# Refining an antibody Fv against a Haladaptatus DUF7344 protein

Our target was a DUF7344 domain-containing protein from Haladaptatus: MSSDSTDLPRTGTNSIGSDDLDTLMELLADHRRRYALYYLRKQESEVEIDELASRIAEWDSDDRERILTELRHKHLPKMEEVGIIERDGDEVRREDTNDPIDRYLDIAGEVEKLP

The starting antibody Fv, numbered sequentially along each chain, was: VH: EVQLVQSGPELKKPGASVKVSCKASGYTFTKYAINWVRQAPGQGLEWMGWIDTKKGKPTYADDFKGRFVFSLDTSVSTAYLQISSLKAEDTAVYYCERENGGGNWGQGTLVTVSS VL: DIQVTQSPSSLSASVGDRVTITCITSTDVSDLINWYQQKPGKVPKLLISGASDLEPGVPSRFSGSGSGTDFTLTISSLQPEDVATYYCLQLSATISTFGQGTKVEIK

The two are predicted to dock like this:
Amino acid sequence: MSSDSTDLPRTGTNSIGSDDLDTLMELLADHRRRYALYYLRKQESEVEIDELASRIAEWDSDDRERILTELRHKHLPKMEEVGIIERDGDEVRREDTNDPIDRYLDIAGEVEKLP
Amino acid sequence: EVQLVQSGPELKKPGASVKVSCKASGYTFTKYAINWVRQAPGQGLEWMGWIDTKKGKPTYADDFKGRFVFSLDTSVSTAYLQISSLKAEDTAVYYCERENGGGNWGQGTLVTVSS
Amino acid sequence: DIQVTQSPSSLSASVGDRVTITCITSTDVSDLINWYQQKPGKVPKLLISGASDLEPGVPSRFSGSGSGTDFTLTISSLQPEDVATYYCLQLSATISTFGQGTKVEIK
Repeated sequence: MSSDSTDLPRTGTNSIGSDDLDTLMELLADHRRRYALYYLRKQESEVEIDELASRIAEWDSDDRERILTELRHKHLPKMEEVGIIERDGDEVRREDTNDPIDRYLDIAGEVEKLP
Repeated sequence: EVQLVQSGPELKKPGASVKVSCKASGYTFTKYAINWVRQAPGQGLEWMGWIDTKKGKPTYADDFKGRFVFSLDTSVSTAYLQISSLKAEDTAVYYCERENGGGNWGQGTLVTVSS
Repeated sequence: DIQVTQSPSSLSASVGDRVTITCITSTDVSDLINWYQQKPGKVPKLLISGASDLEPGVPSRFSGSGSGTDFTLTISSLQPEDVATYYCLQLSATISTFGQGTKVEIK
């Protein structure tokens, strides 16, 4: 899935678990990827990319058009490569992956004071 | 493997119409948009626009609003570019490219417009 | 609308030379620039995404840098197979824009 699909720089015993966590932390190191995930995990169905951009813009002080551009060309591709989301045309949904990401999002959400 | 295979070269007279096809394989066609790019002989690349393959909604660059129409046939995983009222300046190679495809371009279709 | 200017429009260099191609946007686009290579008679090939991310299979002599409005593509040691036209693409939510291209030749 996430770590074994993108990087396998060595075959040592600690590379599997450590590489998976490194991939997750890199994904979460961008606040707009975190904001996207906060919104998506509360949704029962697919979300339009335009809607996602508008929602992030409410929480961020940057331009909606810039956020939409970043989502389409930077964030959603990275999130899809890791397997945390799935694209369906101009819609996106959160994939169920594992418990650790939601625990990290809970903590980050508390620190950032976001719902 | 992801492949985009375009229809063959076309020789047309001014005023005619042409329809270029772009058949996709190796992935779920409705997952990603199809981009269209033009290159006139000896000239650079021009971004024409794109079409959402799930809902069929096209988006055109300003210079391509009017005589250029993007369409789909999802039953055969194919995108189309139709150009009506052909002009000599429409002579070009037309490429299709998959969104987020990492350089998965069609082979190009030469459309030649001459009297 | 956003303008993208590449320089130079053409250059000629020797095998082994360092080559630098510049792409300037009219507004701040963060790192939303891709670089493409088009060899004569071939389809364009993506080299670098997100200003600096080297695509799989692209030789390490290619690198990209920049953020905001000024971007560069560097070939650290020009090889004969690098004869091509190079394009930057400024990404947009709706319509992206290519630079006019830089033709690289061996002298």

Every structure and binding effect here was computed, not measured.

## VL D28->E and S30->G

The first mutant carried VL D28->E and S30->G. D28 had formed a salt bridge with target R66, while S30 had grazed target R66 and E70. The pair left the predicted hold looser, so the starting design remained the reference, our best so far.

E28 kept the bridge, but VL A93 lost its contacts with target L68 and T69. That rearrangement may have outweighed gains elsewhere.

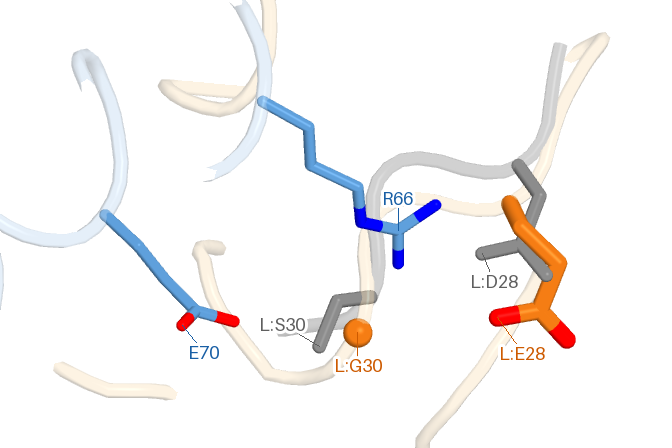
VL D28->E and S30->G beside target R66 and E70, with old side chains gray, new ones orange and target residues blue. The close-ups each come from a single predicted structure, whose polar contacts are dashed; only those that persist from model to model count as bonds in the text.

## VH W50->P and VL L32->F

Next came VH W50->P and VL L32->F. The tryptophan had brushed target R72, and the leucine had rested against target T69 and E70. Swapping these in made a much weaker predicted binder.

No reliable complex emerged. Proline may have distorted its strand, or phenylalanine may have crowded the target helix.

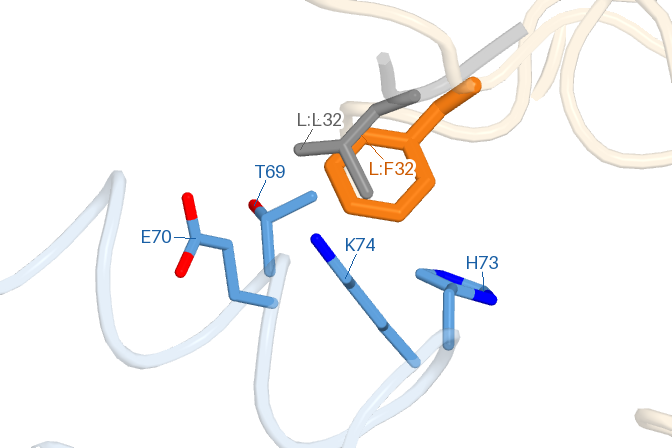
VL L32->F with target T69, E70, H73 and K74.

## VH K31->G and D52->P, VL A93->S

Before the replacements VH K31->G, VH D52->P and VL A93->S, K31 had bridged to target E80 and contacted target R87 and G89. D52 had sat near the like-charged target D90, and A93 against target L68 and T69. The set was predicted to be strongly affinity-reducing.

All three new residues made only glancing contact. Losing the lysine's interactions plausibly cost more than removing the repulsion saved.

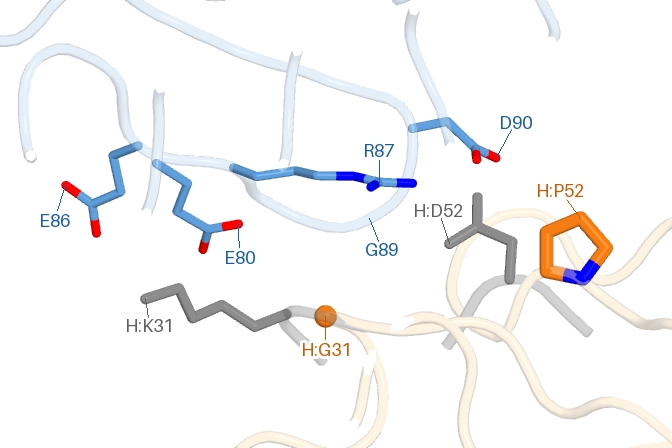
VH K31->G and D52->P with target E80, E86, R87, G89 and D90.

## VL D31->Q and L91->K

VL D31->Q replaced a salt-bridge partner of target K74, and VL L91->K a leucine lying against target H73. The modelled hold became far looser than the reference's.

The binding geometry was uncertain, but both replacements made the binder more positive near a basic stretch of helix, which probably suited it poorly.

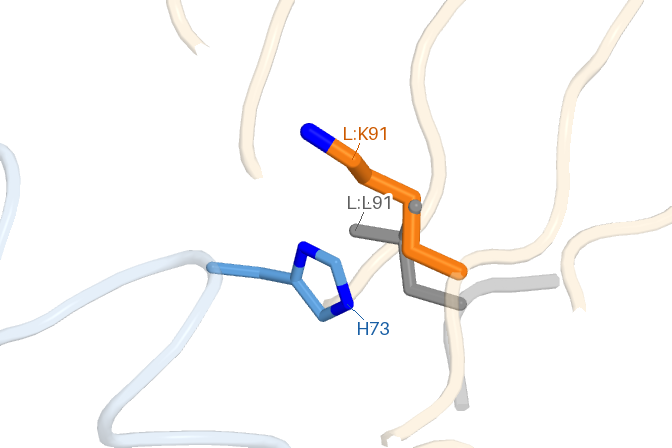
VL L91->K beside target H73.

## VH A33->Y and G102->K, VL V29->P

This mutant combined VH A33->Y and G102->K with VL V29->P. Neither VH residue had touched the target steadily, and V29 had only skimmed target R66. Swapping them in gave a stronger predicted binder, which became the reference.

Y33 lay against target R72 and D90 and hydrogen-bonded to the latter, while K102 paired with target E81. VH W50 also settled against target R72 and H73, although VL D31 lost its bridge to target K74. P29 made no steady contact, so the longer reach of the VH side chains seemed the likeliest explanation, though no replacement was tested alone.

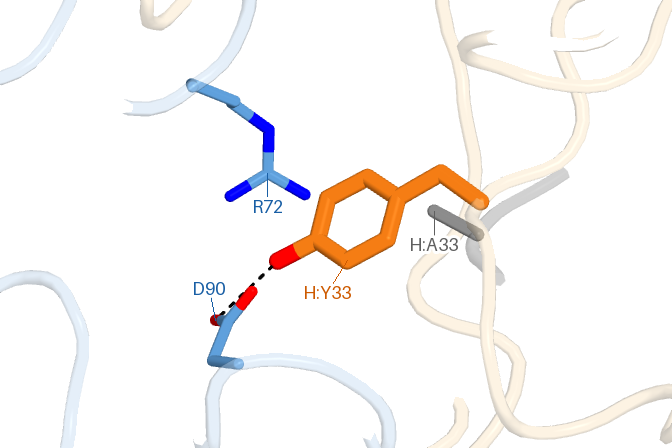
VH A33->Y with target R72 and D90.

## VH E99->I and VL S30->T

Then came VH E99->I and VL S30->T. In the new reference, E99 bridged target R72 and R87, and S30 hydrogen-bonded to target R66 and E70. The prediction classed the pair as sharply affinity-reducing.

I99 packed against target R72 and H73, and T30 against target R66, but those polar interactions were gone. Nonpolar contact was apparently a poor substitute for an acid between arginines.

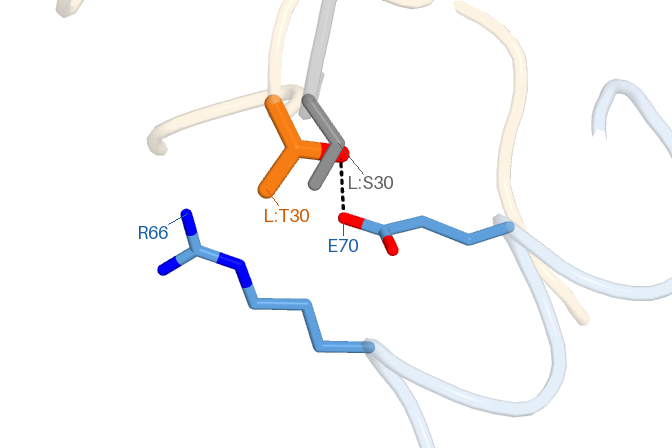
VL S30->T near target R66 and E70.

## VH E99->Y, VL S30->K and L91->A

VH E99->Y and VL S30->K changed the same polar positions, while VL L91->A shortened the side chain against target H73. Together they left the computed grip much looser.

The Fv could not be placed with confidence. Losing the acid was again a suspect, as were reduced packing and a lysine close to target R66.

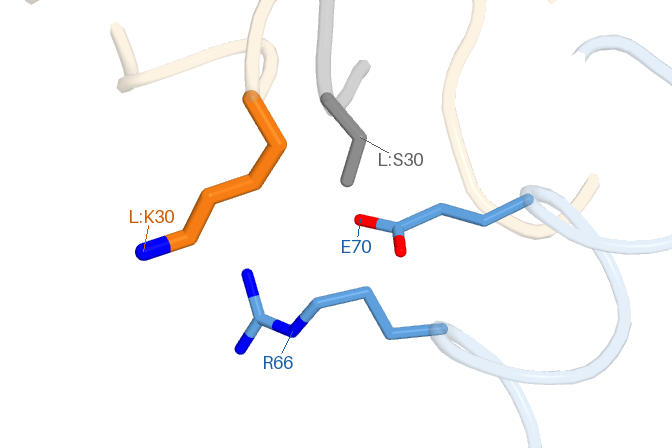
VL S30->K near target R66 and E70.

## VH Y32->I and E99->D, VL L91->I

Here the replacements were VH Y32->I, VH E99->D and VL L91->I. Y32 had packed against and hydrogen-bonded to target E80; E99 had held the target arginines, and L91 target H73. The swap produced a far weaker expected binder.

There was no dependable structure to inspect. Aspartate kept the charge but perhaps lacked the reach, though either isoleucine could also have been responsible.

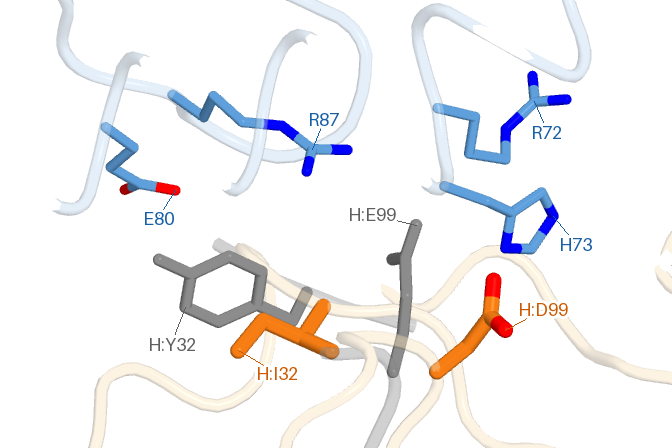
VH E99->D and Y32->I with target R72, H73, E80 and R87.

## VH K54->R and E99->Y, VL S92->L

Another mutant joined VH K54->R and E99->Y to VL S92->L. K54 had bridged target D88 and E91, E99 target R72 and R87, and S92 had shared a backbone hydrogen bond with target H73. The computed verdict was strongly affinity-reducing.

Its contacts could not be assigned reliably. Every mutant lacking VH E99 had fared badly, suggesting that this glutamate mattered, although it never changed alone.

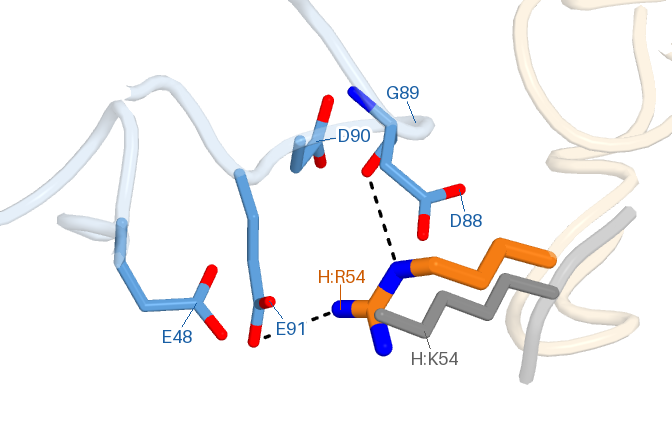
VH K54->R with target E48, D88, G89, D90 and E91.

## VH Y32->I and Y33->R, VL L91->F

VH Y32->I removed the tyrosine on target E80, VH Y33->R the one on target R72 and D90, and VL L91->F enlarged the residue on target H73. The predicted hold was far looser than the reference's.

I32 lost steady contact, while F91 still met target H73. R33 bridged to target D90 but sat beside the positive target R72, and VH E99 lost its bridge to target R87. A neutral aromatic probably suited this mixed-charge patch better.

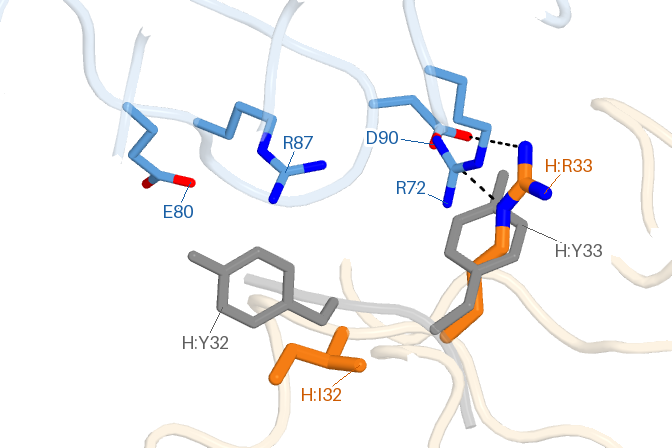
VH Y33->R and Y32->I with target R72, E80, R87 and D90.

## VL L32->V and S92->T

The next replacements were VL L32->V and S92->T. In the reference, L32 lay against target T69 and H73, and S92 had its backbone hydrogen bond with that histidine. Swapping both in yielded a stronger predicted binder, carried forward as the reference.

V32 touched target T69, E70 and H73, and T92 kept the hydrogen bond. Valine may have fitted the helix more neatly, but VH K55 and VL S30 lost polar interactions, so the contacts did not clearly explain the gain.

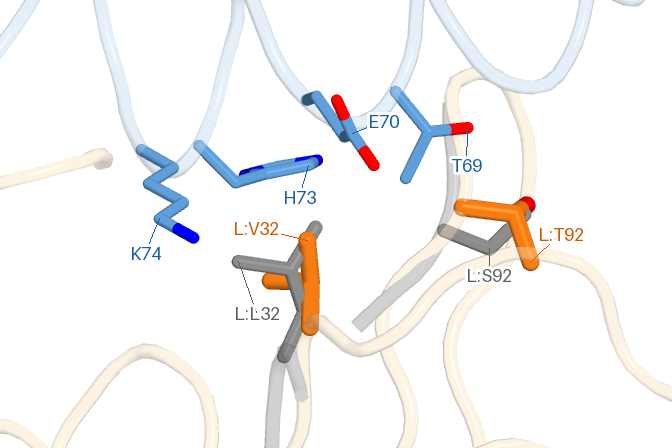
VL L32->V and S92->T with target T69, E70, H73 and K74.

## VH Y33->V and D52->E, VL S30->T

VH Y33->V and D52->E arrived with VL S30->T. Y33 had covered target R72 and D90, D52 had neighbored that same acid, and S30 had leaned on target R66. This combination was modelled as heavily affinity-reducing.

V33 scarcely reached target R72, and E52 pressed its negative charge against target D90. Those changes probably outweighed the packing T30 added on target E70.

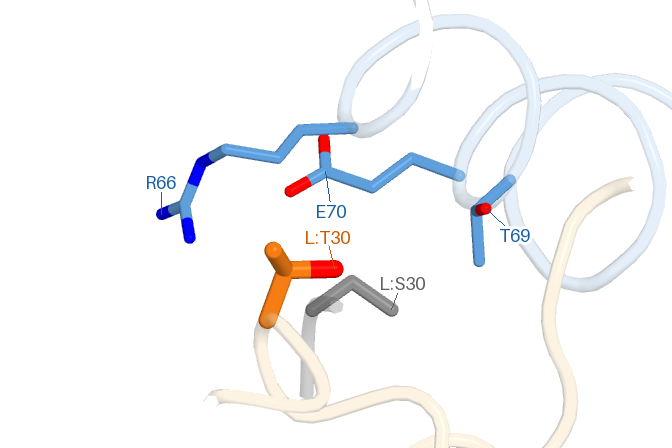
VL S30->T with target R66, T69 and E70.

## VH T30->I, VL S30->A and V32->D

VH T30->I altered a residue that grazed target D88 and G89. VL S30->A and V32->D altered residues lying on target R66 and on target T69, E70 and H73, respectively. They left the expected hold much looser.

No trustworthy arrangement was found. A likely difficulty was D32, which put an acid into a packing position next to target E70.

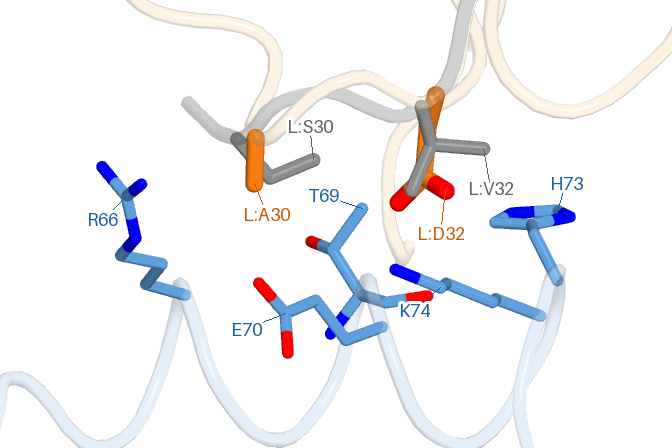
VL V32->D and S30->A with target R66, T69, E70, H73 and K74.

## VH Y32->D and K55->T, VL D53->Y

This mutant carried VH Y32->D and K55->T with VL D53->Y. Y32 had engaged target E80 and R87, K55 had brushed target E48 and D90, and D53 had bridged to target K78. The exchange made a much weaker predicted binder.

Its placement stayed unresolved. D32 may have repelled target E80, and Y53 offered no charge to pair with target K78.

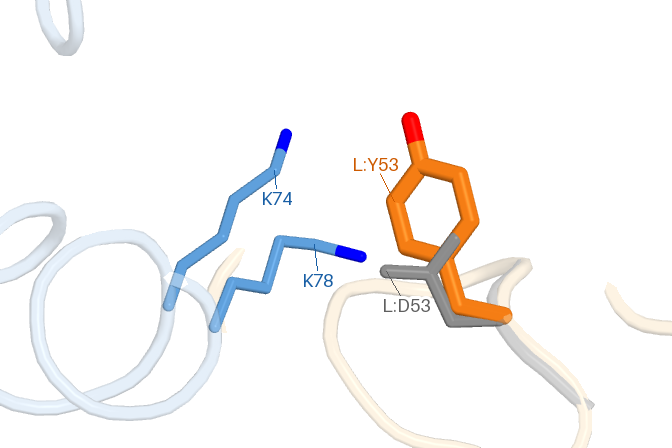
VL D53->Y, laid onto the reference's pose, with target K74 and K78.

## VH N100->W, VL S30->G and S52->D

VH N100->W came with VL S30->G and S52->D. N100 had hydrogen-bonded to the backbone of target R72 and touched target P77. S30 had rested on target R66, and S52 had no steady partner. The set was predicted to be affinity-enhancing and became the reference.

W100 kept the hydrogen bond and spread across target R72, L76, P77, E80, I85 and R87. D52 bridged to target K74, and although G30 made little contact, neighboring VL P29 and D31 gained backbone hydrogen bonds. Covering a partly nonpolar patch and matching a lysine's charge probably both helped, but their contributions could not be separated.

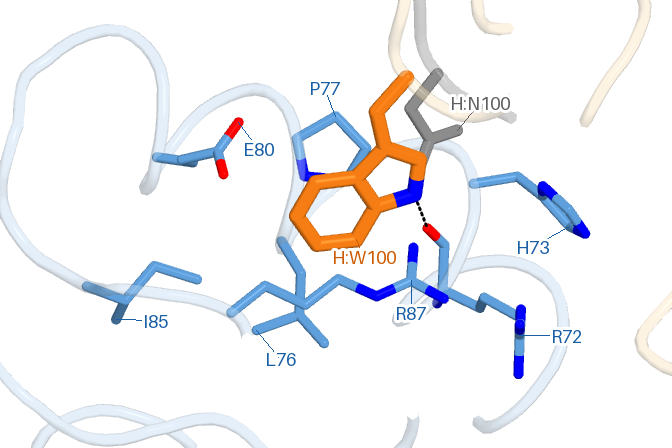
VH N100->W with target R72, H73, L76, P77, E80, I85 and R87.

## What the predictions favored

That last mutant was the best overall, with far stronger predicted binding than the start. It carried VH A33->Y, N100->W and G102->K, plus VL V29->P, S30->G, L32->V, S52->D and S92->T.

Its sequence was: VH: EVQLVQSGPELKKPGASVKVSCKASGYTFTKYYINWVRQAPGQGLEWMGWIDTKKGKPTYADDFKGRFVFSLDTSVSTAYLQISSLKAEDTAVYYCEREWGKGNWGQGTLVTVSS VL: DIQVTQSPSSLSASVGDRVTITCITSTDPGDVINWYQQKPGKVPKLLISGADDLEPGVPSRFSGSGSGTDFTLTISSLQPEDVATYYCLQLTATISTFGQGTKVEIK

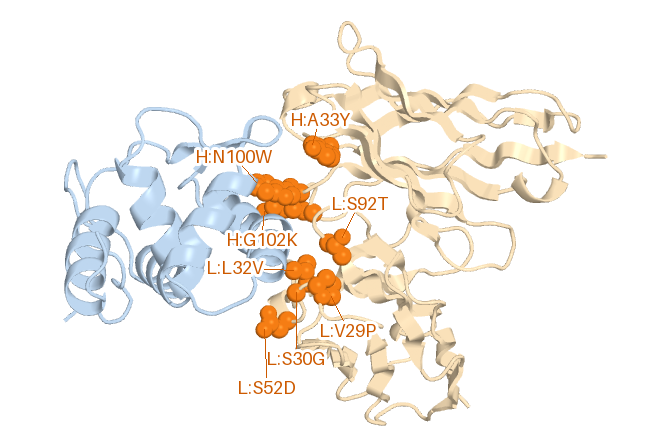
The final complex, with the target pale blue, the binder pale orange and side chains that differ from the start as orange spheres.

The predictions favored an aromatic center: VH Y32 on target E80, VH Y33 and W50 around target R72, and VH W100 over target L76, P77 and I85. Along the helix at target T69 to H73, they favored aliphatic side chains, VL V32 and L91.

Complementary charges completed the interface. VH E99 paired with target R72 and R87, and VL D28, D52 and D53 with target R66, K74 and K78. VH K31, K54 and K102 met target E86, D88 and E81.

Since replacements always came in groups, the warnings remained inferences. The predictions disfavored replacing VH E99, either VH tyrosine or VL L91, and adding charge beside like charge at VH 32, VH 33 or VL 32. They favored keeping those anchors while extending aromatic or oppositely charged side chains from positions that had made little contact.